# Substitutions in a minibinder against a Stigmatella CHRD domain-containing protein

Target, a CHRD domain-containing protein from Stigmatella: MKMNRFLLAAVPALALVACGGSSEFTASLTGAAVRPEPVTTNGSGNVTVKLDGNTLEVSGRFTQLASNVSAARLRGPADENTTAEPLCLLGAPQATSGTLTLGSGPGSCREFTPSDAQAADLENGRWYVTLESRTRENGEVRGQLRKKE

Starting binder: SQEEEDEEEEEMLEDMEYEIDHYGKKQSPAVRAQQYRFLQNFQQELKGQGNKKAMKMIKKLMKKLKALN

Structure prediction before any mutation:
């Protein structure tokens, strides 16, 4: 009874968000998530990927990588226990801390249009982000992209 | 601009809150520890920057992470 009135007050705001028409995915980047072997590092980050139709949008932050991040990549398909080929390049920040902004150029996620199968992989948590650094060229931190409902 | 930076900071913290609320127990203690360290670093970075809302959100999220351990 009292919960029904509380829930009704929230419904209009949710309807406005639903009209946006895009899907959002988020990942915490950690050394513990790196495969096949976890990486011991103080480095960490958080990345949000939005899929608006066929267009990817990316934002994120990272800090305390052990050496300069040479590449940030989307990879898939893989669950949290295995590895996959790169899908596209998010950026090359060349820093141990900072923000991620979507770069331009060949192989960039700006130029990447997921196939239907790839989009299904993303929806089911089979894409992940890696930050590769000079001392950890195969990846220093990693996180699976999870759909934000 | 300062407003754009504040909004980006707050949006990231809202995304982290979603992760912690919906996936926090399912993630390993090692991942949760690294999320906590990320928030500590971000708190230090934002100290004195004037985004009081983000600072409150960080404290809330750090408490939530501790409660899961």
């Amino acid at each position: 009874m009292k919960m029904n009135r509380f829930l009704l007050a929230a419904v209009p705001a949710l309807a406005l968000v639903a009209c946006g028409g895009s899907s959002e995915f988020t990942a915490s980047l950690t050394g513990a998530a790196v495969r096949p072997e976890p990486v011991t590092t103080n480095g960490s980050g958080n990345v949000t990927v939005k899929l608006d139709g066929n267009t990817l949008e990316v934002s994120g932050r990272f800090t305390q990588l052990a050496s300069n991040v040479s590449a940030a990549r989307l990879r898939g398909p893989a669950d949290e226990n295995t590895t996959a080929e790169p899908l596209c390049l998010l950026g090359a920040p060349q820093a141990t801390s900072g923000t991620l902004t979507l770069g331009s150029g060949p192989g960039s996620c700006r130029e990447f249009t997921p196939s239907d199968a790839q989009a299904a992989d993303l929806e089911n948590g089979r894409w992940y982000v890696t930050l590769e650094s000079r001392t950890r060229e195969n990846g220093e931190v990693r996180g699976q992209l999870r759909k934000k409902e | 601009s300062q407003e754009e930076e504040d909004e980006e900071e707050e949006e990231m913290l809202e995304d982290m809150e979603y992760e912690i609320d919906h996936y926090g127990k399912k993630q390993s203690p090692a991942v949760r520890a690294q999320q906590y360290r990320f928030l500590q670093n971000f708190q230090q970075e934002l100290k004195g920057q004037g985004n009081k809302k983000a600072m409150k959100m960080i404290k809330k999220l750090m408490k939530k992470l501790k409660a899961l351990n």

Nothing here was measured; every structure and outcome is a computed prediction.

## Helix 2 near target Thr30 and Asn42

The first variant, Q34Y, replaced a glutamine that lay against target Thr30 and hydrogen-bonded to it and to the Gly31 backbone. It ranked lower than the starting design, which remained the template for further substitutions. No reliable binding mode emerged, perhaps because a rigid ring fitted poorly so close to the target backbone.

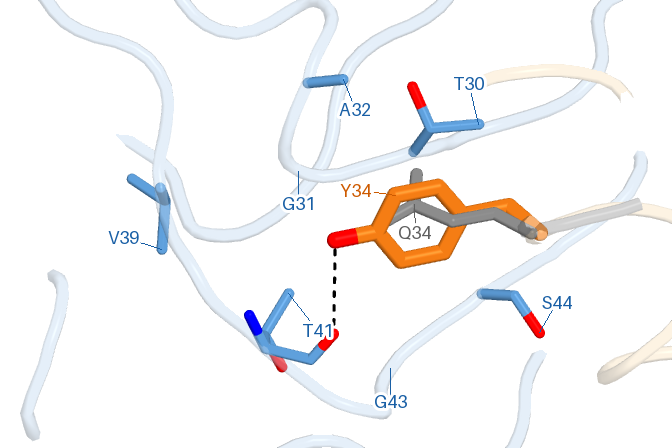
Q34Y near target Thr30 and Gly31, with the old side chain gray, the new one orange and target residues blue. Each close-up shows one of several predicted models, with close polar atoms joined by dashes; a bond that most other predictions lack is treated as absent in the text.

R37N shortened an arginine that only grazed target Thr41 and Asn42. The predicted effect was strongly positive, and the variant became the template. Binder Asn37 hydrogen-bonded to target Gln64 and the Asn42 backbone, while binder Asn41 gained packing against that glutamine. A short amide probably matched these polar loops better than a long, flexible cation.

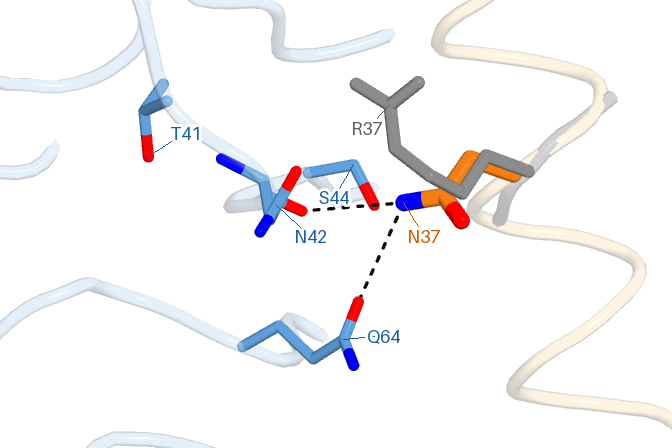
R37N beside target Thr41, Asn42 and Gln64.

## The target's strands and the binder's C-terminus

M16Y exchanged a helix 1 methionine that rested on target Asn46. It was computed to be highly unfavorable and was set aside. The complex could not be modelled with confidence, suggesting that the ring was hard to accommodate in this template.

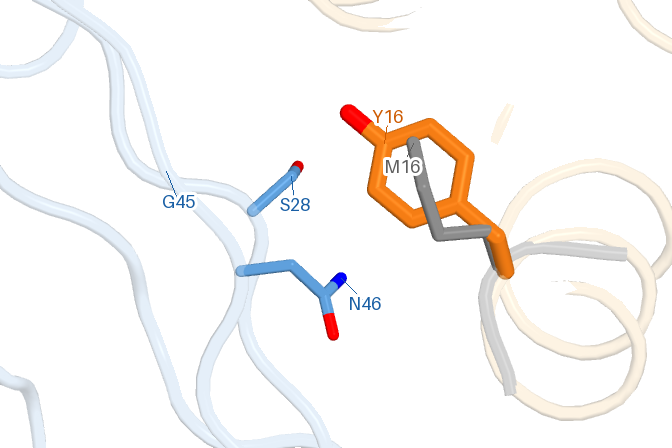
M16Y near target Ser28, Gly45 and Asn46.

E9W, F38R and N41S came together. Binder Glu9 had formed a salt bridge with target Arg61, Phe38 had covered target Ser44, Gly45, Asn46 and Arg61, and Asn41 had contacted target Thr63 and hydrogen-bonded to Gln64. The variant ranked far lower and was dropped. Its placement was uncertain. Removing an acid and adding a cation near target Arg61 may have hurt, but no substitution could be singled out.

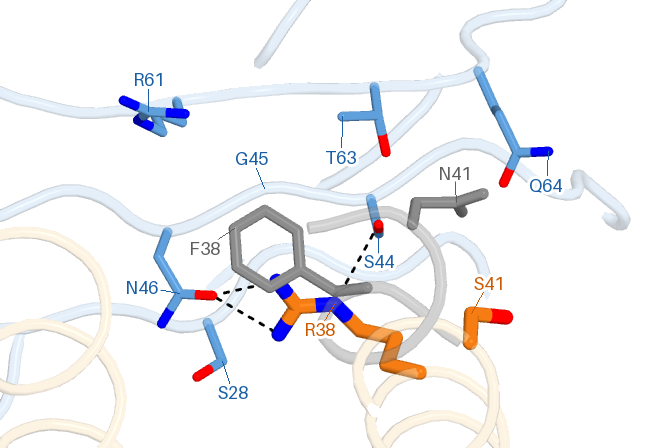
F38R and N41S facing target Ser44, Asn46, Arg61 and Gln64.

N69Q lengthened the binder's last residue, which had no lasting contact with the target. It was predicted to be strongly deleterious and was not kept. The binding mode became unclear, a result the contacts did not explain.

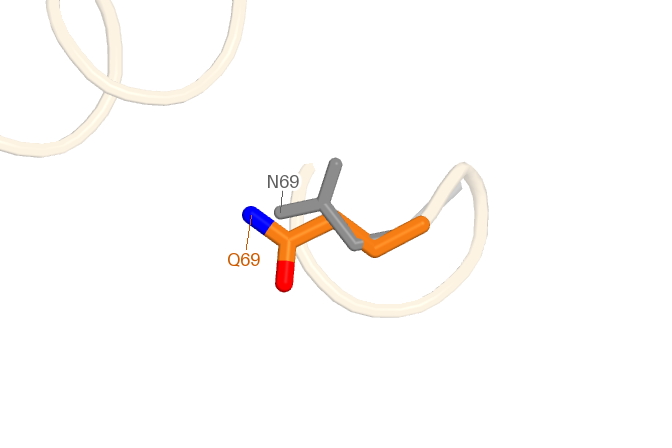
N69Q, with no target residue close enough to be drawn.

E19T altered a helix 1 glutamate that hydrogen-bonded to target Thr26, Ser28 and Asn46 and to the backbone of Ala27 and Ser28. It was expected to reduce affinity, so Glu19 stayed. Threonine only brushed target Thr26 and Ser28, although binder Tyr18 gained a hydrogen bond to the target's Lys147 backbone. The shorter side chain apparently could not reach the carboxylate's partners.

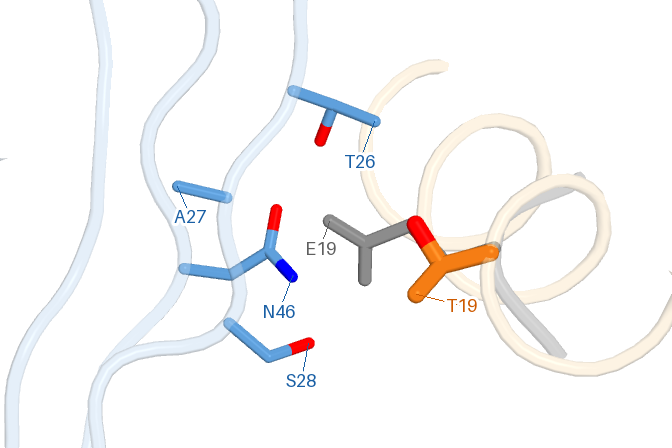
E19T over target Thr26, Ala27, Ser28 and Asn46.

## The surface from target Ala32 to Arg61

The next variant combined M16Y, Q34G and Q35M. In the template, Met16 touched target Asn46, Gln34 met target Thr30 and hydrogen-bonded to the backbone of Gly31, Ala32 and Thr41, and Gln35 hydrogen-bonded to target Ser28. The combination was predicted to be beneficial, and all three were carried forward.

Tyr16 lay against target Asn46 and Met35 against target Ser28, while Gly34 made little contact. Binder Val31 gained packing on target Ala32 and Ala33, and binder Met12 left target Arg61. Glycine may have let helix 2 settle closer, though the credit could not be divided. M16Y, highly unfavorable alone, was tolerated in this company.

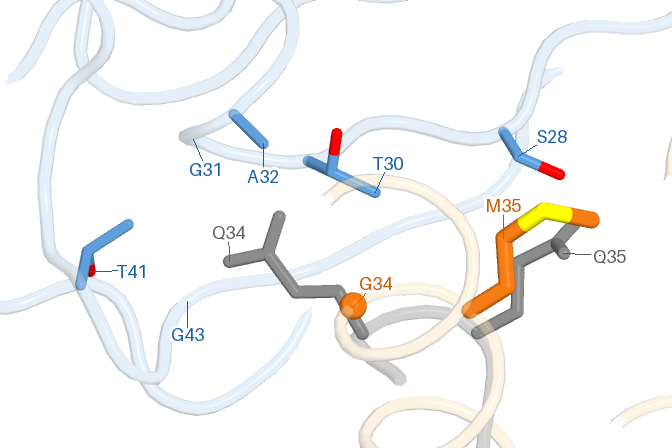
Q34G and Q35M near target Ser28, Thr30, Gly31 and Ala32.

F42L replaced a ring that leaned on target Arg61. The variant ranked higher and became the template. Leucine kept the same partner, so the contacts offered no clear explanation; a smaller aliphatic group may have fitted the arginine's stalk more easily.

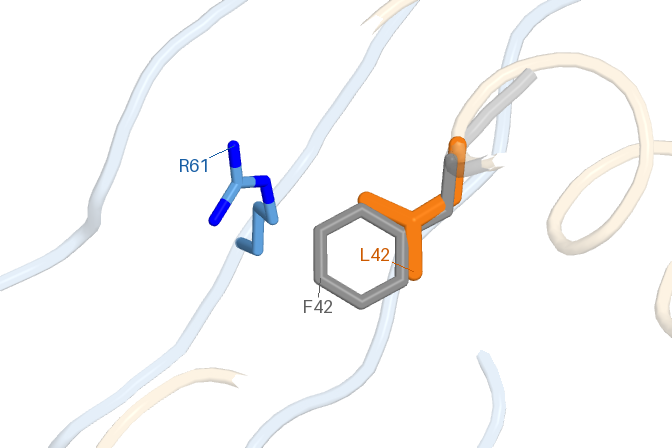
F42L next to target Arg61.

Y23E, V31N and F38L were made jointly. Binder Tyr23 had contacted target Arg146 and hydrogen-bonded to the Lys147 backbone, Val31 had met target Ala32 and Ala33, and Phe38 had spanned target Ser44 to Asn46, Arg61 and Thr63. The predicted effect was strongly negative, and the template was retained. No dependable complex resulted, plausibly because each site lost nonpolar surface, though their shares were unresolved.

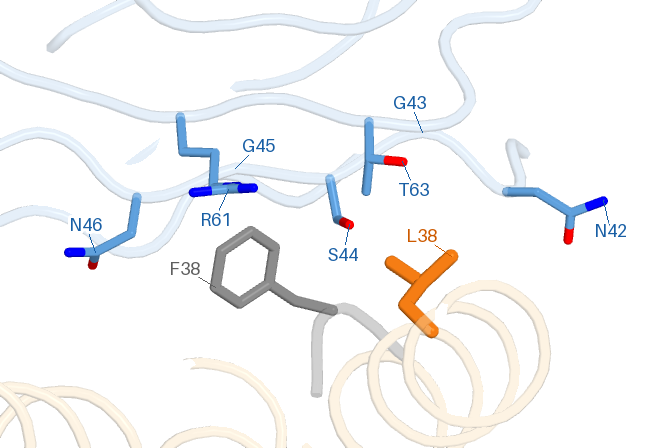
F38L laid onto the earlier pose, near target Ser44, Gly45, Asn46 and Arg61.

V31F, N37S and N41H all lay on helix 2. Val31 had touched target Ala32 and Ala33, Asn37 had hydrogen-bonded to the target's Asn42 backbone, and Asn41 had rested on target Thr63 and Gln64. This variant was computed to be highly unfavorable and was discarded. It had no well-defined position on the target. Crowding by either ring, or serine's shorter reach, could have contributed.

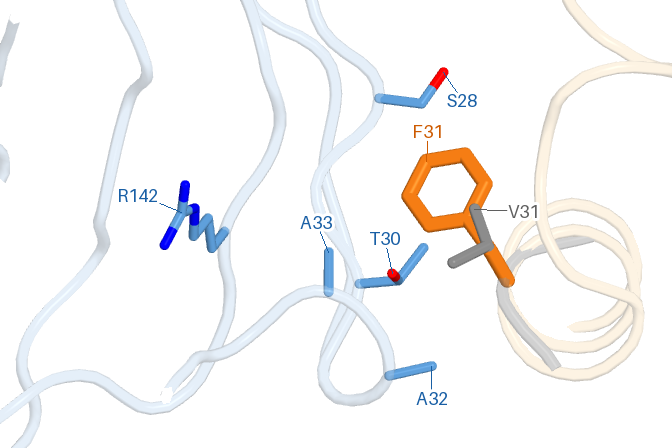
V31F laid onto the earlier pose, near target Thr30, Ala32 and Ala33.

## Helix 1 and the target's C-terminal loop

D15T replaced an aspartate that touched target Thr26, hydrogen-bonded to Thr48 and formed a salt bridge with Lys148, while lying near the target's Glu24. It was expected to enhance affinity and was adopted. Thr15 sat against target Thr26 and Lys148 and hydrogen-bonded to the lysine. Binder Glu19 gained a hydrogen bond to target Asn46 but lost its Ala27 contacts, and binder Phe38 left target Thr63. Relief of repulsion between the two acids probably outweighed the lost salt bridge.

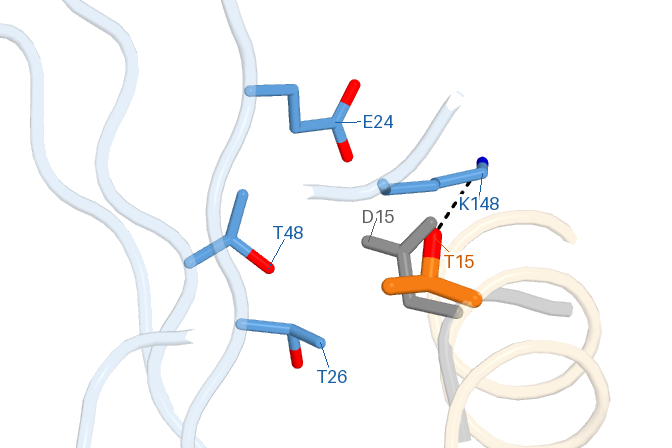
D15T among target Glu24, Thr26, Thr48 and Lys148.

Y23H changed the tyrosine that lay along target Arg146 and hydrogen-bonded to the Lys147 backbone. It ranked much lower, so Tyr23 stayed. The model gave no trustworthy contacts; the smaller imidazole may have been unable to supply both the packing and the hydrogen bond.

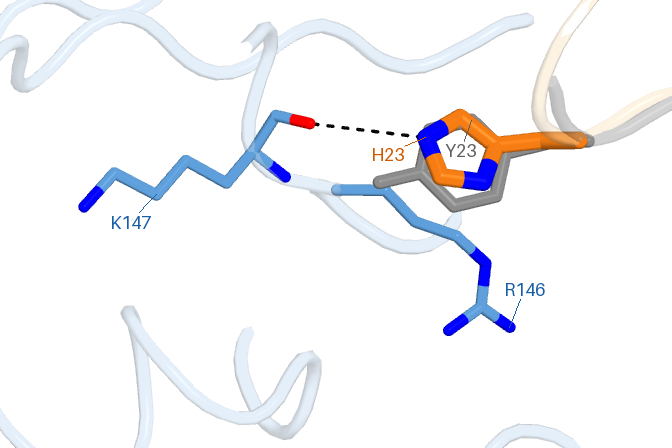
Y23H beside target Arg146 and Lys147.

## Positions along both helices

G34Q restored the original glutamine where glycine had only skimmed target Thr30 and Ser44. The reversion was predicted to be strongly deleterious and was rejected. No convincing arrangement was found. Glutamine had been accommodated in earlier templates, so the intervening substitutions had probably left little room for it.

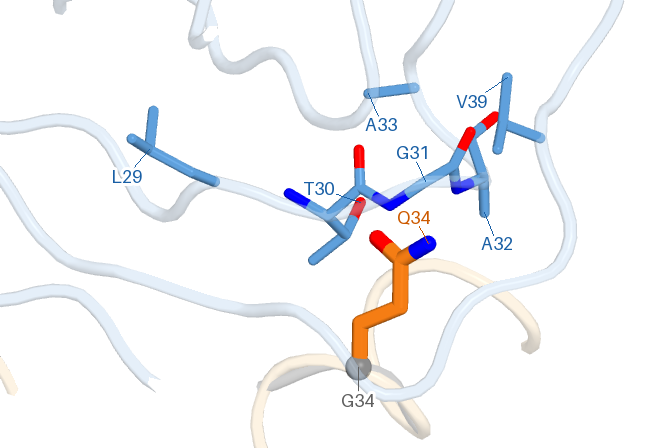
G34Q laid onto the earlier pose, near target Thr30, Gly31 and Ala32.

T15Y enlarged the threonine that contacted target Thr26 and Lys148. Its predicted effect was strongly negative, and Thr15 was kept. The interface was poorly defined. Tyrosine is also neutral and carries a hydroxyl, which suggested that size mattered here as well as charge.

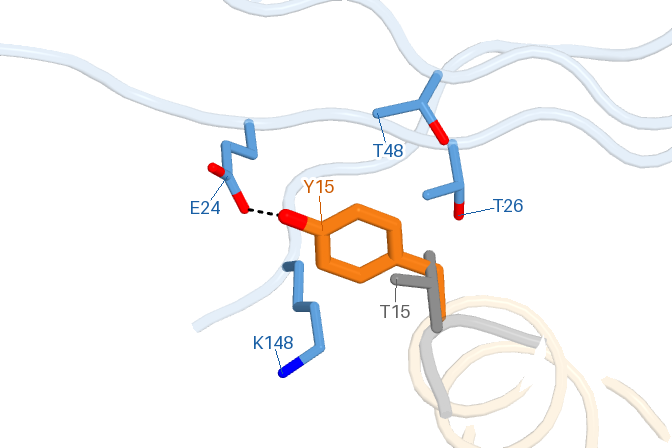
T15Y among target Glu24, Thr26, Thr48 and Lys148.

E45R reversed the charge of a glutamate paired with target Arg61. It was expected to reduce affinity sharply and was left out. The binder could not be placed reliably, most likely because a salt bridge had given way to repulsion between two arginines.

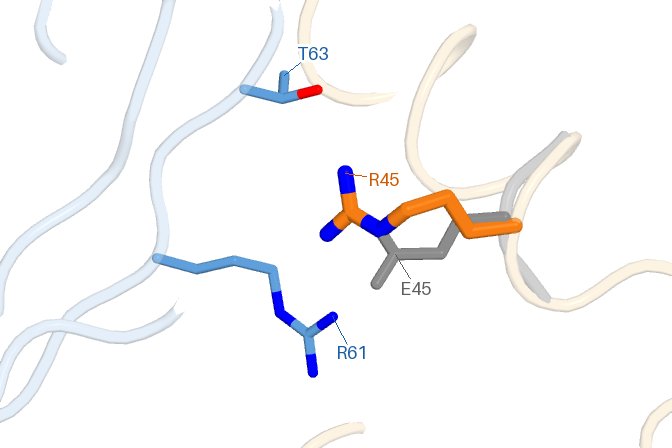
E45R laid onto the earlier pose, beside target Arg61 and Thr63.

A30W put an indole where alanine had made marginal contact with target Ala32. The variant ranked far below the template, which was retained. Its binding mode was unresolved; tryptophan may have been too bulky for the space beside the target's short helix.

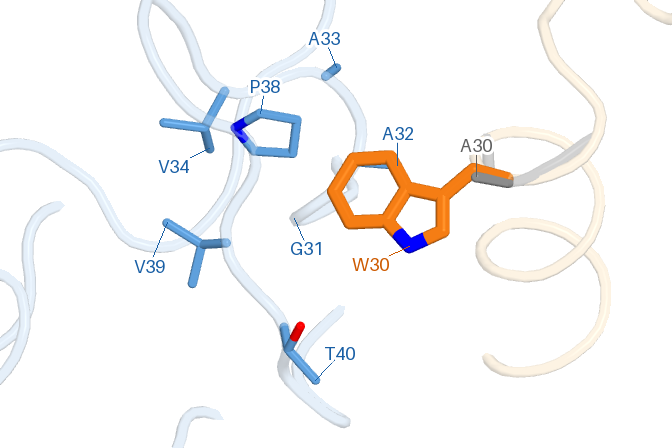
A30W laid onto the earlier pose, near target Ala32, Pro38 and Val39.

E19Q, Y23H and G34Q were introduced together. Binder Glu19 had hydrogen-bonded to target Thr26, Ser28 and Asn46, Tyr23 had engaged target Arg146 and Lys147, and Gly34 had scarcely reached target Thr30 and Ser44. The set was computed to be highly unfavorable and was not adopted. No credible complex emerged. Y23H and G34Q had each ranked far lower alone, so the effect of E19Q remained unknown.

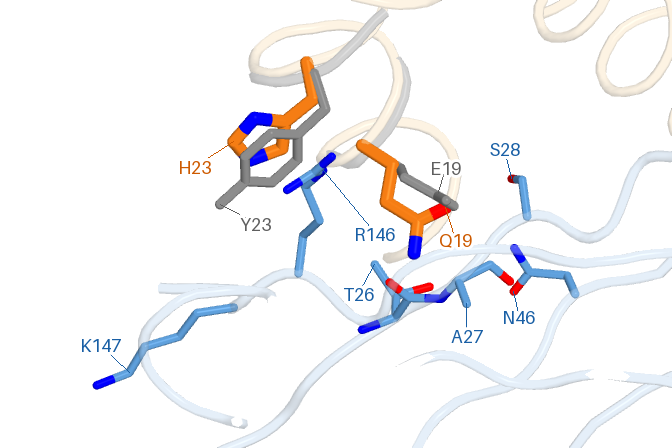
E19Q and Y23H laid onto the earlier pose, near target Thr26, Ser28, Asn46, Arg146 and Lys147.

## The whole interface

The best design carried D15T, M16Y, Q34G, Q35M, R37N and F42L. It ranked far higher than the start, and its interface was predicted with confidence.

Final binder: SQEEEDEEEEEMLETYEYEIDHYGKKQSPAVRAGMYNFLQNLQQELKGQGNKKAMKMIKKLMKKLKALN

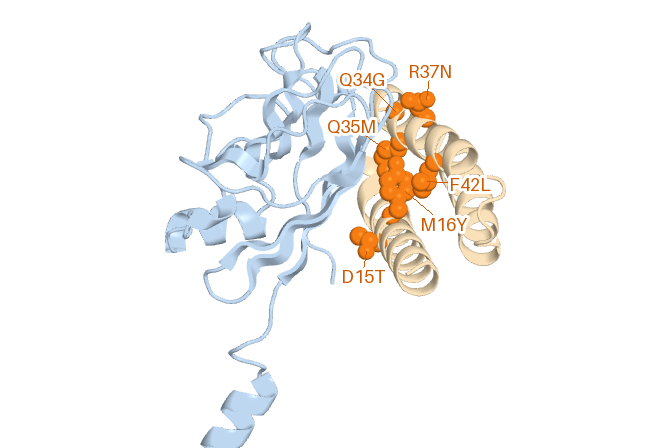
The final complex, with the target pale blue, the binder pale orange and side chains that differ from the start as orange spheres.

On binder helix 1, the predictions favored a small, neutral, polar residue at 15 near target Glu24 and Lys148, glutamate's reach at 19 toward target Thr26, Ser28 and Asn46, and tyrosine at 23 against target Arg146. Binder Tyr18, never varied, covered target Lys148 and Glu149. Binder Tyr16 and Met35 were supported only as part of a combination.

On helix 2, they favored glycine at 34 in the final context, a short amide at 37 for the target's Asn42 backbone, and leucine at 42 with an acid at 45 around target Arg61. Binder Val31, Phe38 and Asn41 supplied further packing, although they were changed only in groups.

The predictions disfavored bulky side chains at binder positions 15, 30 and 34, threonine at 19, histidine at 23, and like charges facing target Glu24 or Arg61.